Substitutions in a minibinder against an antibiotic biosynthesis monooxygenase

The target was an antibiotic biosynthesis monooxygenase from an Acetobacteraceae bacterium.

Target sequence: MKKIIRFAFSALFLATSTSALFVEAEAGPVAQREEQLTTVPTSKSLYAQITALPGHADEVAKLLSDLAKEIRAERGCVSFMVFRLADDPNVFHIDETYYDEAAFQAHIATEHGRKFNEAIKPLVKGGKSELFFVTPVTD

Starting binder sequence: PISELELNLNLRNFFRFYRENLEEVEEFIRRLMDNPELSEEEERERFEEFFRDFLARAAEKYGLPDVEENFELYRDKFEYYMELLQERILQQ

Predicted complex (target, then binder):
Amino acid sequence: MKKIIRFAFSALFLATSTSALFVEAEAGPVAQREEQLTTVPTSKSLYAQITALPGHADEVAKLLSDLAKEIRAERGCVSFMVFRLADDPNVFHIDETYYDEAAFQAHIATEHGRKFNEAIKPLVKGGKSELFFVTPVTD
Amino acid sequence: PISELELNLNLRNFFRFYRENLEEVEEFIRRLMDNPELSEEEERERFEEFFRDFLARAAEKYGLPDVEENFELYRDKFEYYMELLQERILQQ
């Protein structure tokens, strides 16, 4: 990897050669530095449920297993965990966490996600996963 | 090699440690931004030193036994987290 967070380039970003533009923009930068402490990202967490149609559970499980590797490789994916209900092997529960809303939007825009959604349409109840967006009750 | 489930739980705990220590990461980013004269190689060296220490502390706190095996994965995730945090800093 050649680039480790182009900090030198990012510093040039802050110190661009157009001093007239910085004079206009610099009216507030000092005060804004004191406010940066509030920029904590809000992670995006959700549960997905997929109910395989009779006879299709093993195929759905394989598709999910293959997909999980692709999703975990997404830079903005924190975790992607696939489970089956112990009492009903046709029902899959997926626990997902992404860095923030933008990371989640990037995730739903992926080609591997599109291919998976197409593949499961004839295999699952309702033709799609059901999503439940969540926030933590405890830390 | 650890299981997929274990890897996901470890990555989630690493992310938790990152969020618990955001101020430290933000300070590191700002120190690099305050030193624009550093070469790419010097920035890389400082990042690697910071990241190795950060990862080691996360592993101690949460019991992450796979950090050597999956070092590149943790580093790639952390680089992206820093990139995103820097973007938030610049948008203020």

All complex structures and effects on binding described here were predicted by computation, and none was measured.

Step 1 made Q92N in the starting binder, which served as the initial template. Q92, at the binder's C-terminus, only grazed target L37. Q92N was expected to leave binding about as it was, and it was not kept. N92 grazed target T38 instead, and in a shifted pose binder R88 met target T39 while binder L11 left target R72. Neither amide seemed to contribute much.

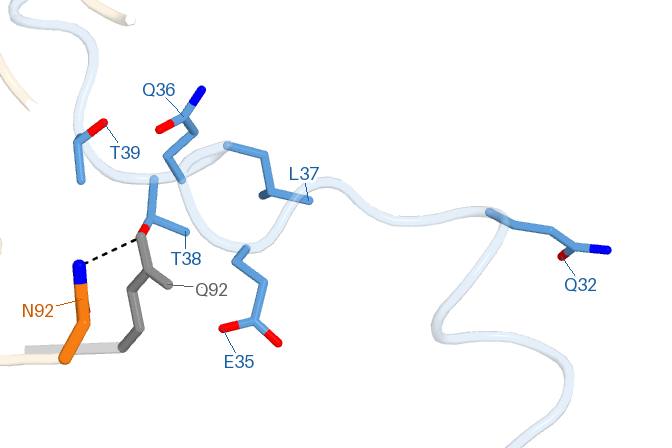
Q92N near target Q36, L37, T38 and T39, with the old side chain in gray, the new one in orange and target residues in blue. Only one of the repeated predictions is pictured each time, with dashes for its possible hydrogen bonds; the description keeps to bonds found in a majority of the models.

Step 2 introduced E26K in helix 1, where the glutamate had brushed target Q36 and L37. Built from the template, the variant was predicted to be neither clearly stronger nor weaker, and it was set aside. K26 hydrogen-bonded to target T39, against which binder L85 and R88 also settled. The contacts did not explain why these additions brought no gain.

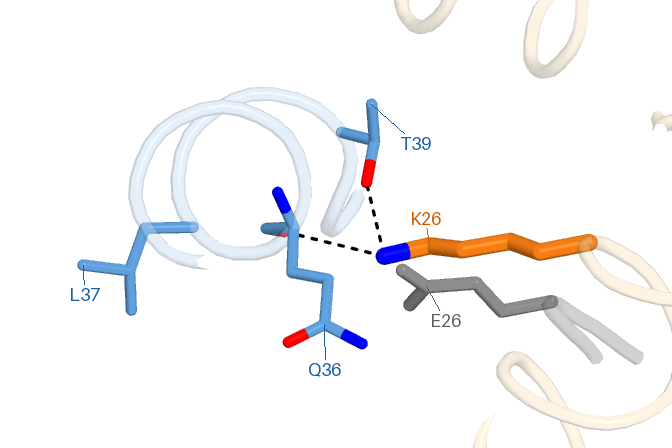
E26K with target Q36, L37 and T39.

Step 3 tried R19K in helix 1. The arginine had hydrogen-bonded to target S43 and the backbone of target P41. After R19K, computed affinity roughly held, and the template stayed. K19 simply rested against P41, and the binder shifted, losing the salt bridge from its R12 to target D95. New contacts, including a bridge from binder E43 to target K3, may have made up the difference.

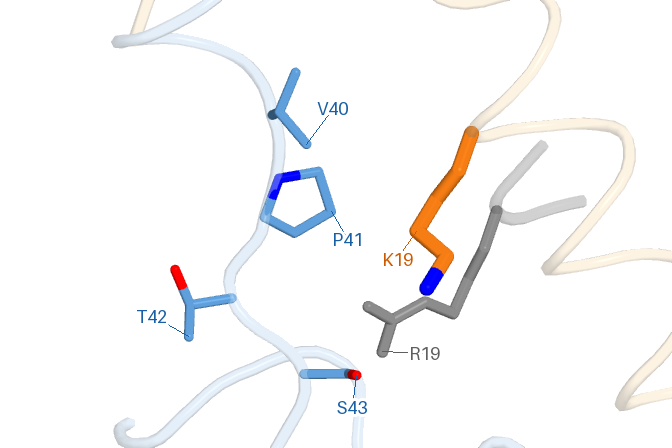
R19K with target V40, P41, T42 and S43.

Step 4 made N8Q in helix 1. N8 had lain against target strand residues S79, F80 and M81, hydrogen-bonding to the F80 backbone. Bearing N8Q, the binder was predicted to bind more strongly, and it became the template. Q8 preserved that bond and the packing with S79 and M81, and also reached target R72. In the shifted pose, binder E4 packed against R72 while binder L7 and L11 left it, and binder M33 and E83 met target K2 and F7, respectively. The extra methylene probably let the amide hold the strand from a more favorable position.

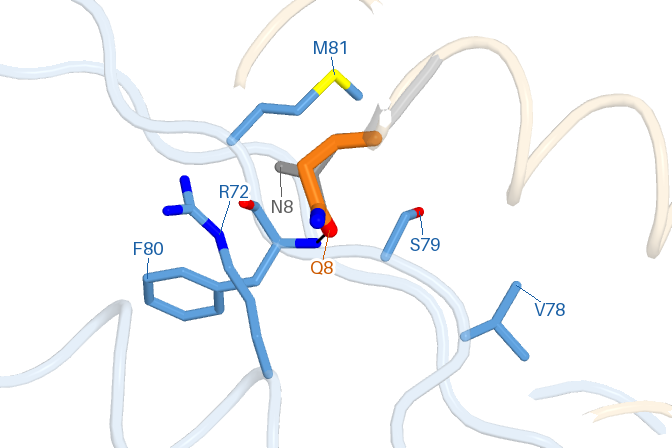
N8Q with target R72, S79, F80 and M81, the old binder overlaid on the new pose.

Step 5 introduced R88K in helix 3, where the arginine had formed a salt bridge with target D100. Modelling suggested that R88K had little effect on recognition of the target, so the N8Q template stood. K88 found no lasting partner, and as the pose moved, binder Q92 met target Q36 and binder M33 left target K2. The bridge appeared dispensable, as ion pairs competing with water often are.

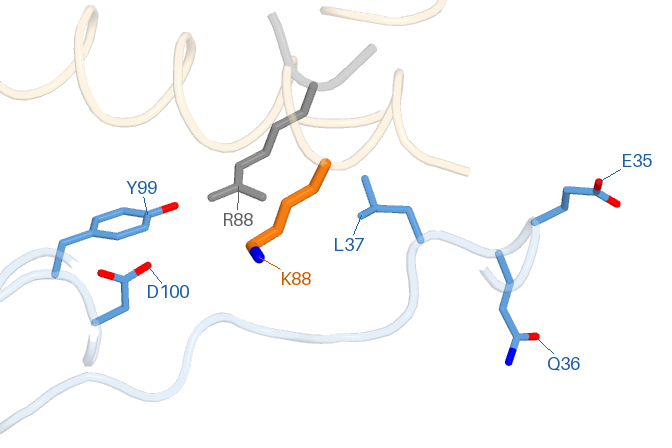
R88K near target Q36, Y99 and D100.

Step 6 tried F47I in helix 2, replacing a ring that had leaned on target F9. F47I was expected to leave binding much the same and was not carried forward. I47 contacted target F7 instead, binder M33 met target I5, and the backbone of binder N35 bonded to target K3. One hydrophobic contact apparently stood in for another.

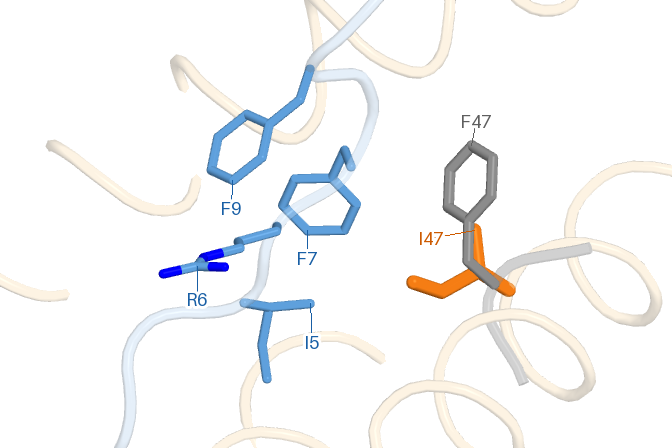
F47I with target I5, R6, F7 and F9.

Step 7 made E4L near the start of helix 1. E4 had both packed against target R72 and formed a salt bridge with it. Compared with the template, the variant was the weaker binder in the prediction, and it was dropped. L4 made only glancing contact with R72. The pose shifted, and although binder R44 reached target M1, packing with target K2, I4 and F7 was lost. Leucine cannot pair with a positive charge, so the missing bridge was the likely cause.

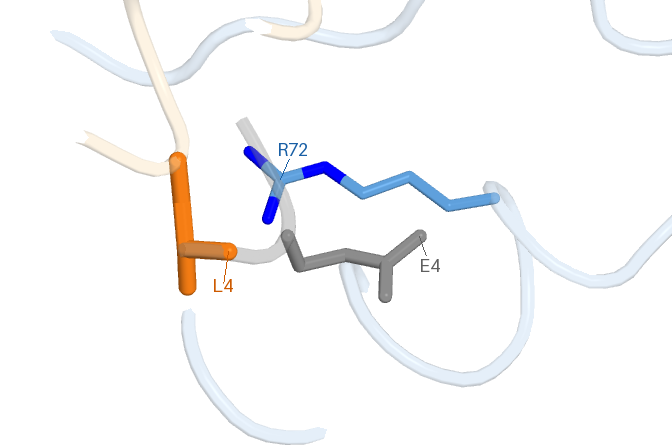
E4L with target R72.

Step 8 introduced Y81S in helix 3, where the tyrosine had sat against target V78 and Y99. As a result of Y81S, predicted affinity fell sharply, and the substitution was rejected. S81 still touched Y99 but no longer reached V78. Binder K77 and Y80 picked up contacts with Y99 in the altered pose, yet binder Y18 lost both its hydrogen bond and its packing there. The small, polar serine probably left a gap where the ring had covered hydrophobic surface and supported neighboring contacts.

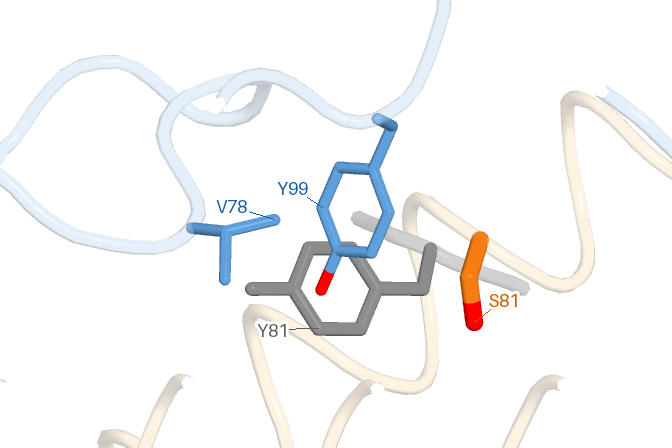
Y81S with target V78 and Y99.

Step 9 tried L38A in the loop after helix 1. L38 had hydrogen-bonded to target K3 through its own backbone. With L38A, the binder was modelled to bind with essentially unchanged strength, and the leucine was retained. A38 made the same bond, presumably because a main-chain interaction asks little of the side chain.

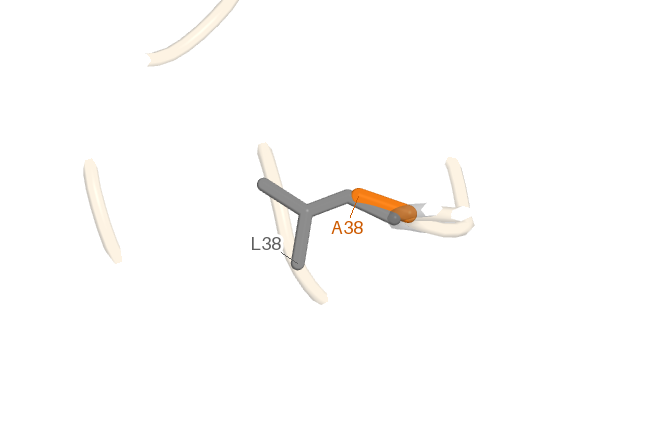
L38A with the old binder overlaid on the new pose and no target residue near enough to show.

Step 10 made E43V in helix 2, removing a carboxylate that had paired with target K3. The model suggested that E43V scarcely affected recognition, and the template was left alone. The pose shifted and V43 lay against target F9, so a nonpolar contact may have offset the lost salt bridge.

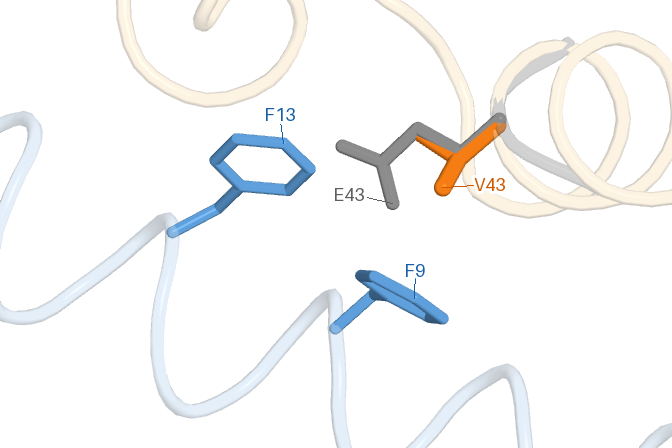
E43V with target F9 and F13, the old binder superposed on the new pose.

Step 11 introduced F15W in helix 1. The phenyl ring had nestled among target S43, V78, T97 and Y99. F15W was expected to weaken binding and was discarded. W15 kept S43, V78 and Y99 but lost T97, and the repositioned binder also gave up packing with target K2, I4 and F7. The fused rings of tryptophan were probably too broad to sit in this site as phenylalanine had.

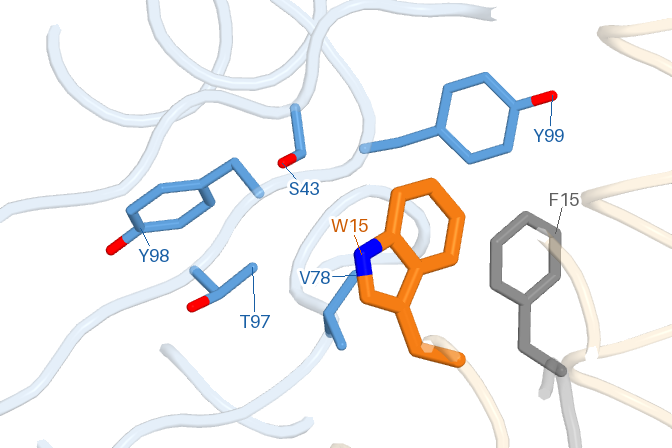
F15W with target S43, V78, T97 and Y99.

Step 12 tried D76T in helix 3, where the aspartate had hydrogen-bonded to target S10. The variant was computed to be neither appreciably stronger nor weaker than the template and was not adopted. T76 only skimmed S10, while binder Q92 gained a hydrogen bond to the backbone of target Q36. The original bond was likely either worth little or compensated.

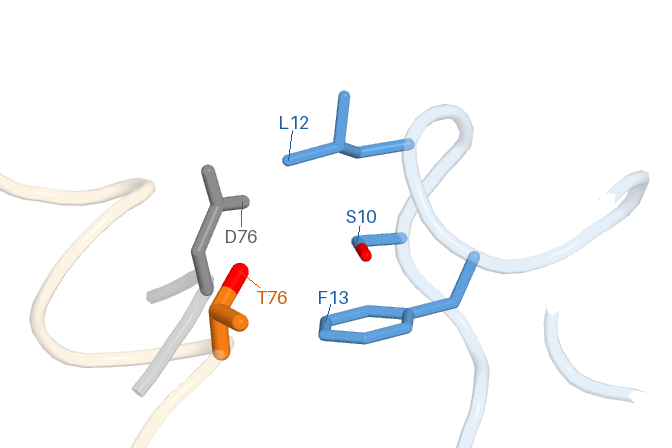
D76T with target S10, L12 and F13.

Step 13 made Q86L in helix 3. Q86 had packed against target I4, I5 and F7 and hydrogen-bonded to the I5 backbone. Following Q86L, predicted affinity stayed about level, and the glutamine remained in the template. L86 kept only the I4 contact, but a change of pose brought binder R88 and Q92 onto target T39, which may have balanced the losses.

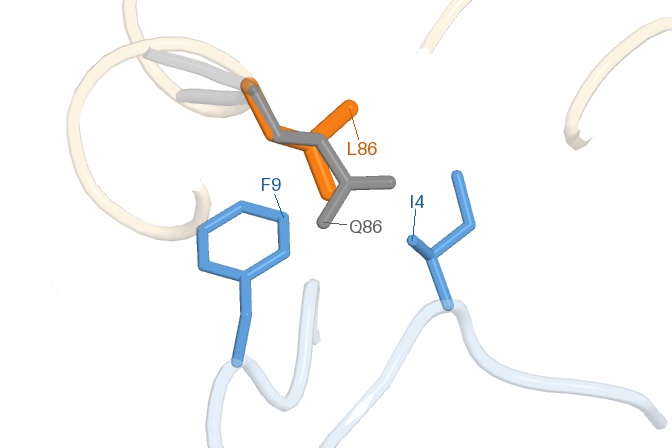
Q86L with target I4 and F9, the old binder overlaid on the new pose.

Step 14 introduced R88P, again replacing the helix 3 arginine that had paired with target D100. Bearing R88P, the binder was predicted to bind about as strongly as before, and the substitution was not kept. P88 had no persistent contact. Packing around the target's N-terminus rearranged, with binder E40, E43 and F47 gaining contacts as binder M33 and Q86 lost some. Proline usually disrupts a helix, but may have cost little so near the end of the chain.

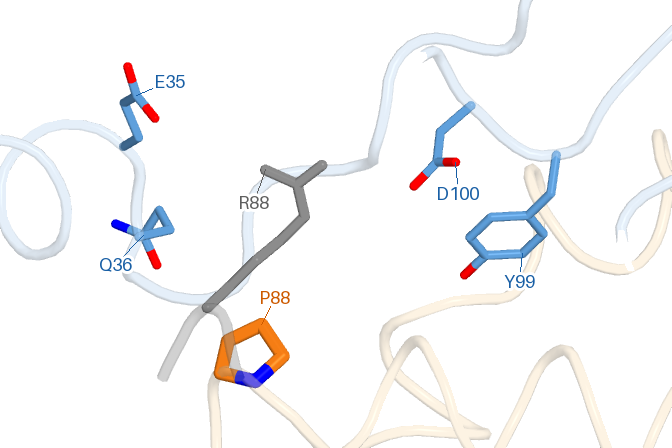
R88P near target E35, Q36, Y99 and D100.

Step 15 tried F15Y at the helix 1 ring seated among target S43, V78, T97 and Y99. Modelling suggested that F15Y left recognition largely unaffected, so phenylalanine stayed. Y15 preserved all of that packing and added a hydrogen bond to the backbone of target Y99, while the pose and the contacts with the target's N-terminus shifted. A single ring seemed to fit where tryptophan had not, and the new bond may only have repaid the cost of removing water from the hydroxyl.

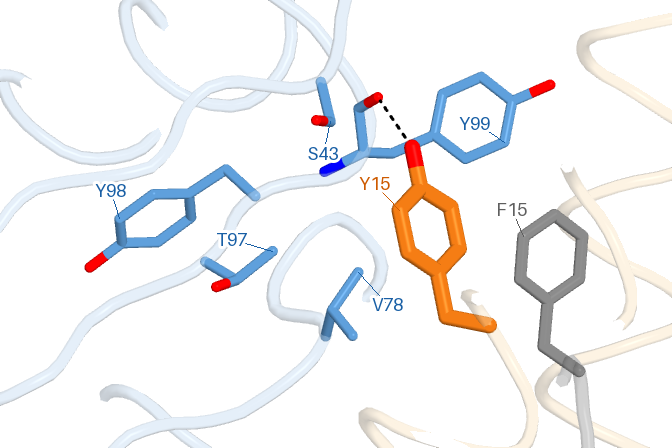
F15Y with target S43, V78, T97 and Y99.

Step 16 made L22Y in helix 1, where the template's leucine had no consistent contact with the target. L22Y was expected to improve binding, and the variant became the template. Y22 lay along target loop residues T39, V40 and P41 and hydrogen-bonded to target T38. Nearby, binder R19 gained packing with V40, and binder E26 both packed against and bonded to T38. The longer aromatic side chain probably spanned a gap that leucine could not, holding the loop within reach of its neighbors.

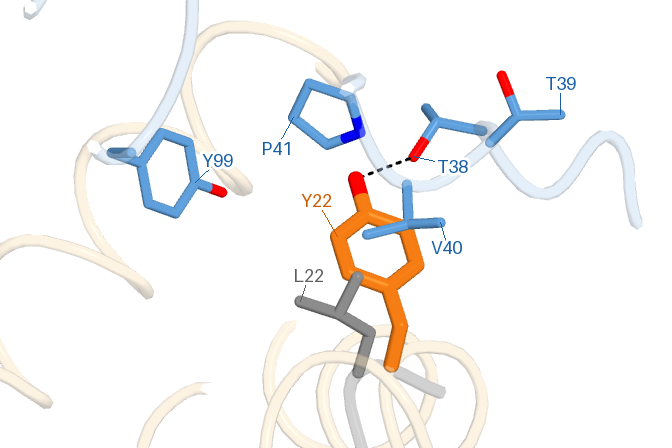
L22Y with target T38, T39, V40 and P41.

Step 17 introduced D34W at the end of helix 1 in the N8Q+L22Y template. D34 had packed against target K2 and formed a salt bridge with it. The variant was predicted to be neither a stronger nor a weaker binder to any clear degree, and it was set aside. W34 contacted target F22 instead, while binder M82 left target F7. The aromatic contact seemed to replace roughly what was lost.

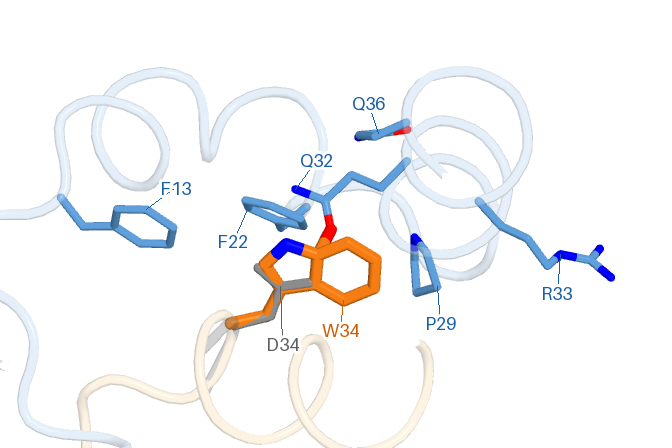
D34W near target F13, F22 and P29, the old binder superposed on the new pose.

Step 18 tried E23N in helix 1, where the glutamate had rested against target L37. With E23N, computed affinity held about steady, and the template was unchanged. N23 touched L37 as well, suggesting that this contact did not depend on charge.

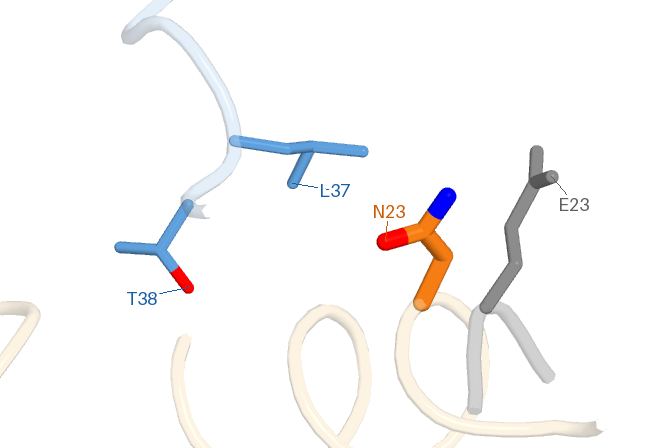
E23N with target L37 and T38.

The best design overall was N8Q+L22Y. It was predicted to bind far better than the starting binder, and its interface was modelled with confidence.

Final binder sequence: PISELELQLNLRNFFRFYRENYEEVEEFIRRLMDNPELSEEEERERFEEFFRDFLARAAEKYGLPDVEENFELYRDKFEYYMELLQERILQQ

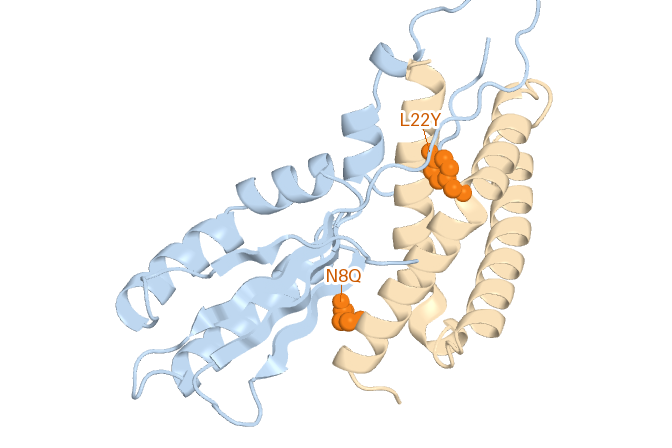
The whole final complex, with the target in pale blue, the binder in pale orange and the substituted side chains Q8 and Y22 as orange spheres.

Taken together, the predictions favored a binder that held target V78 and Y99 with aromatic side chains from helices 1 and 3. Binder position 81 did far better with tyrosine than with serine, and position 15 suited a single ring, either phenylalanine or tyrosine. Near the start of helix 1, they favored glutamate at position 4 to pair with target R72, and glutamine at position 8 to reach that arginine while bonding to the backbone of target F80. At binder position 22 they favored tyrosine, which offered both a ring and a hydroxyl to the target loop from T38 to P41. Binder L5 and L9 on target M81, binder R12 on target D95 and binder Y18 on target Y99 also belonged to the interface, but were never substituted.

The choices to avoid, by these predictions, were a small polar residue at binder position 81, tryptophan at 15 and a nonpolar replacement for the acid at 4. Substitutions facing the target's N-terminal segment or near the binder's C-terminus mostly exchanged contacts without changing expected affinity. Both predicted gains came from longer helix 1 side chains that combined packing with a hydrogen bond to the target.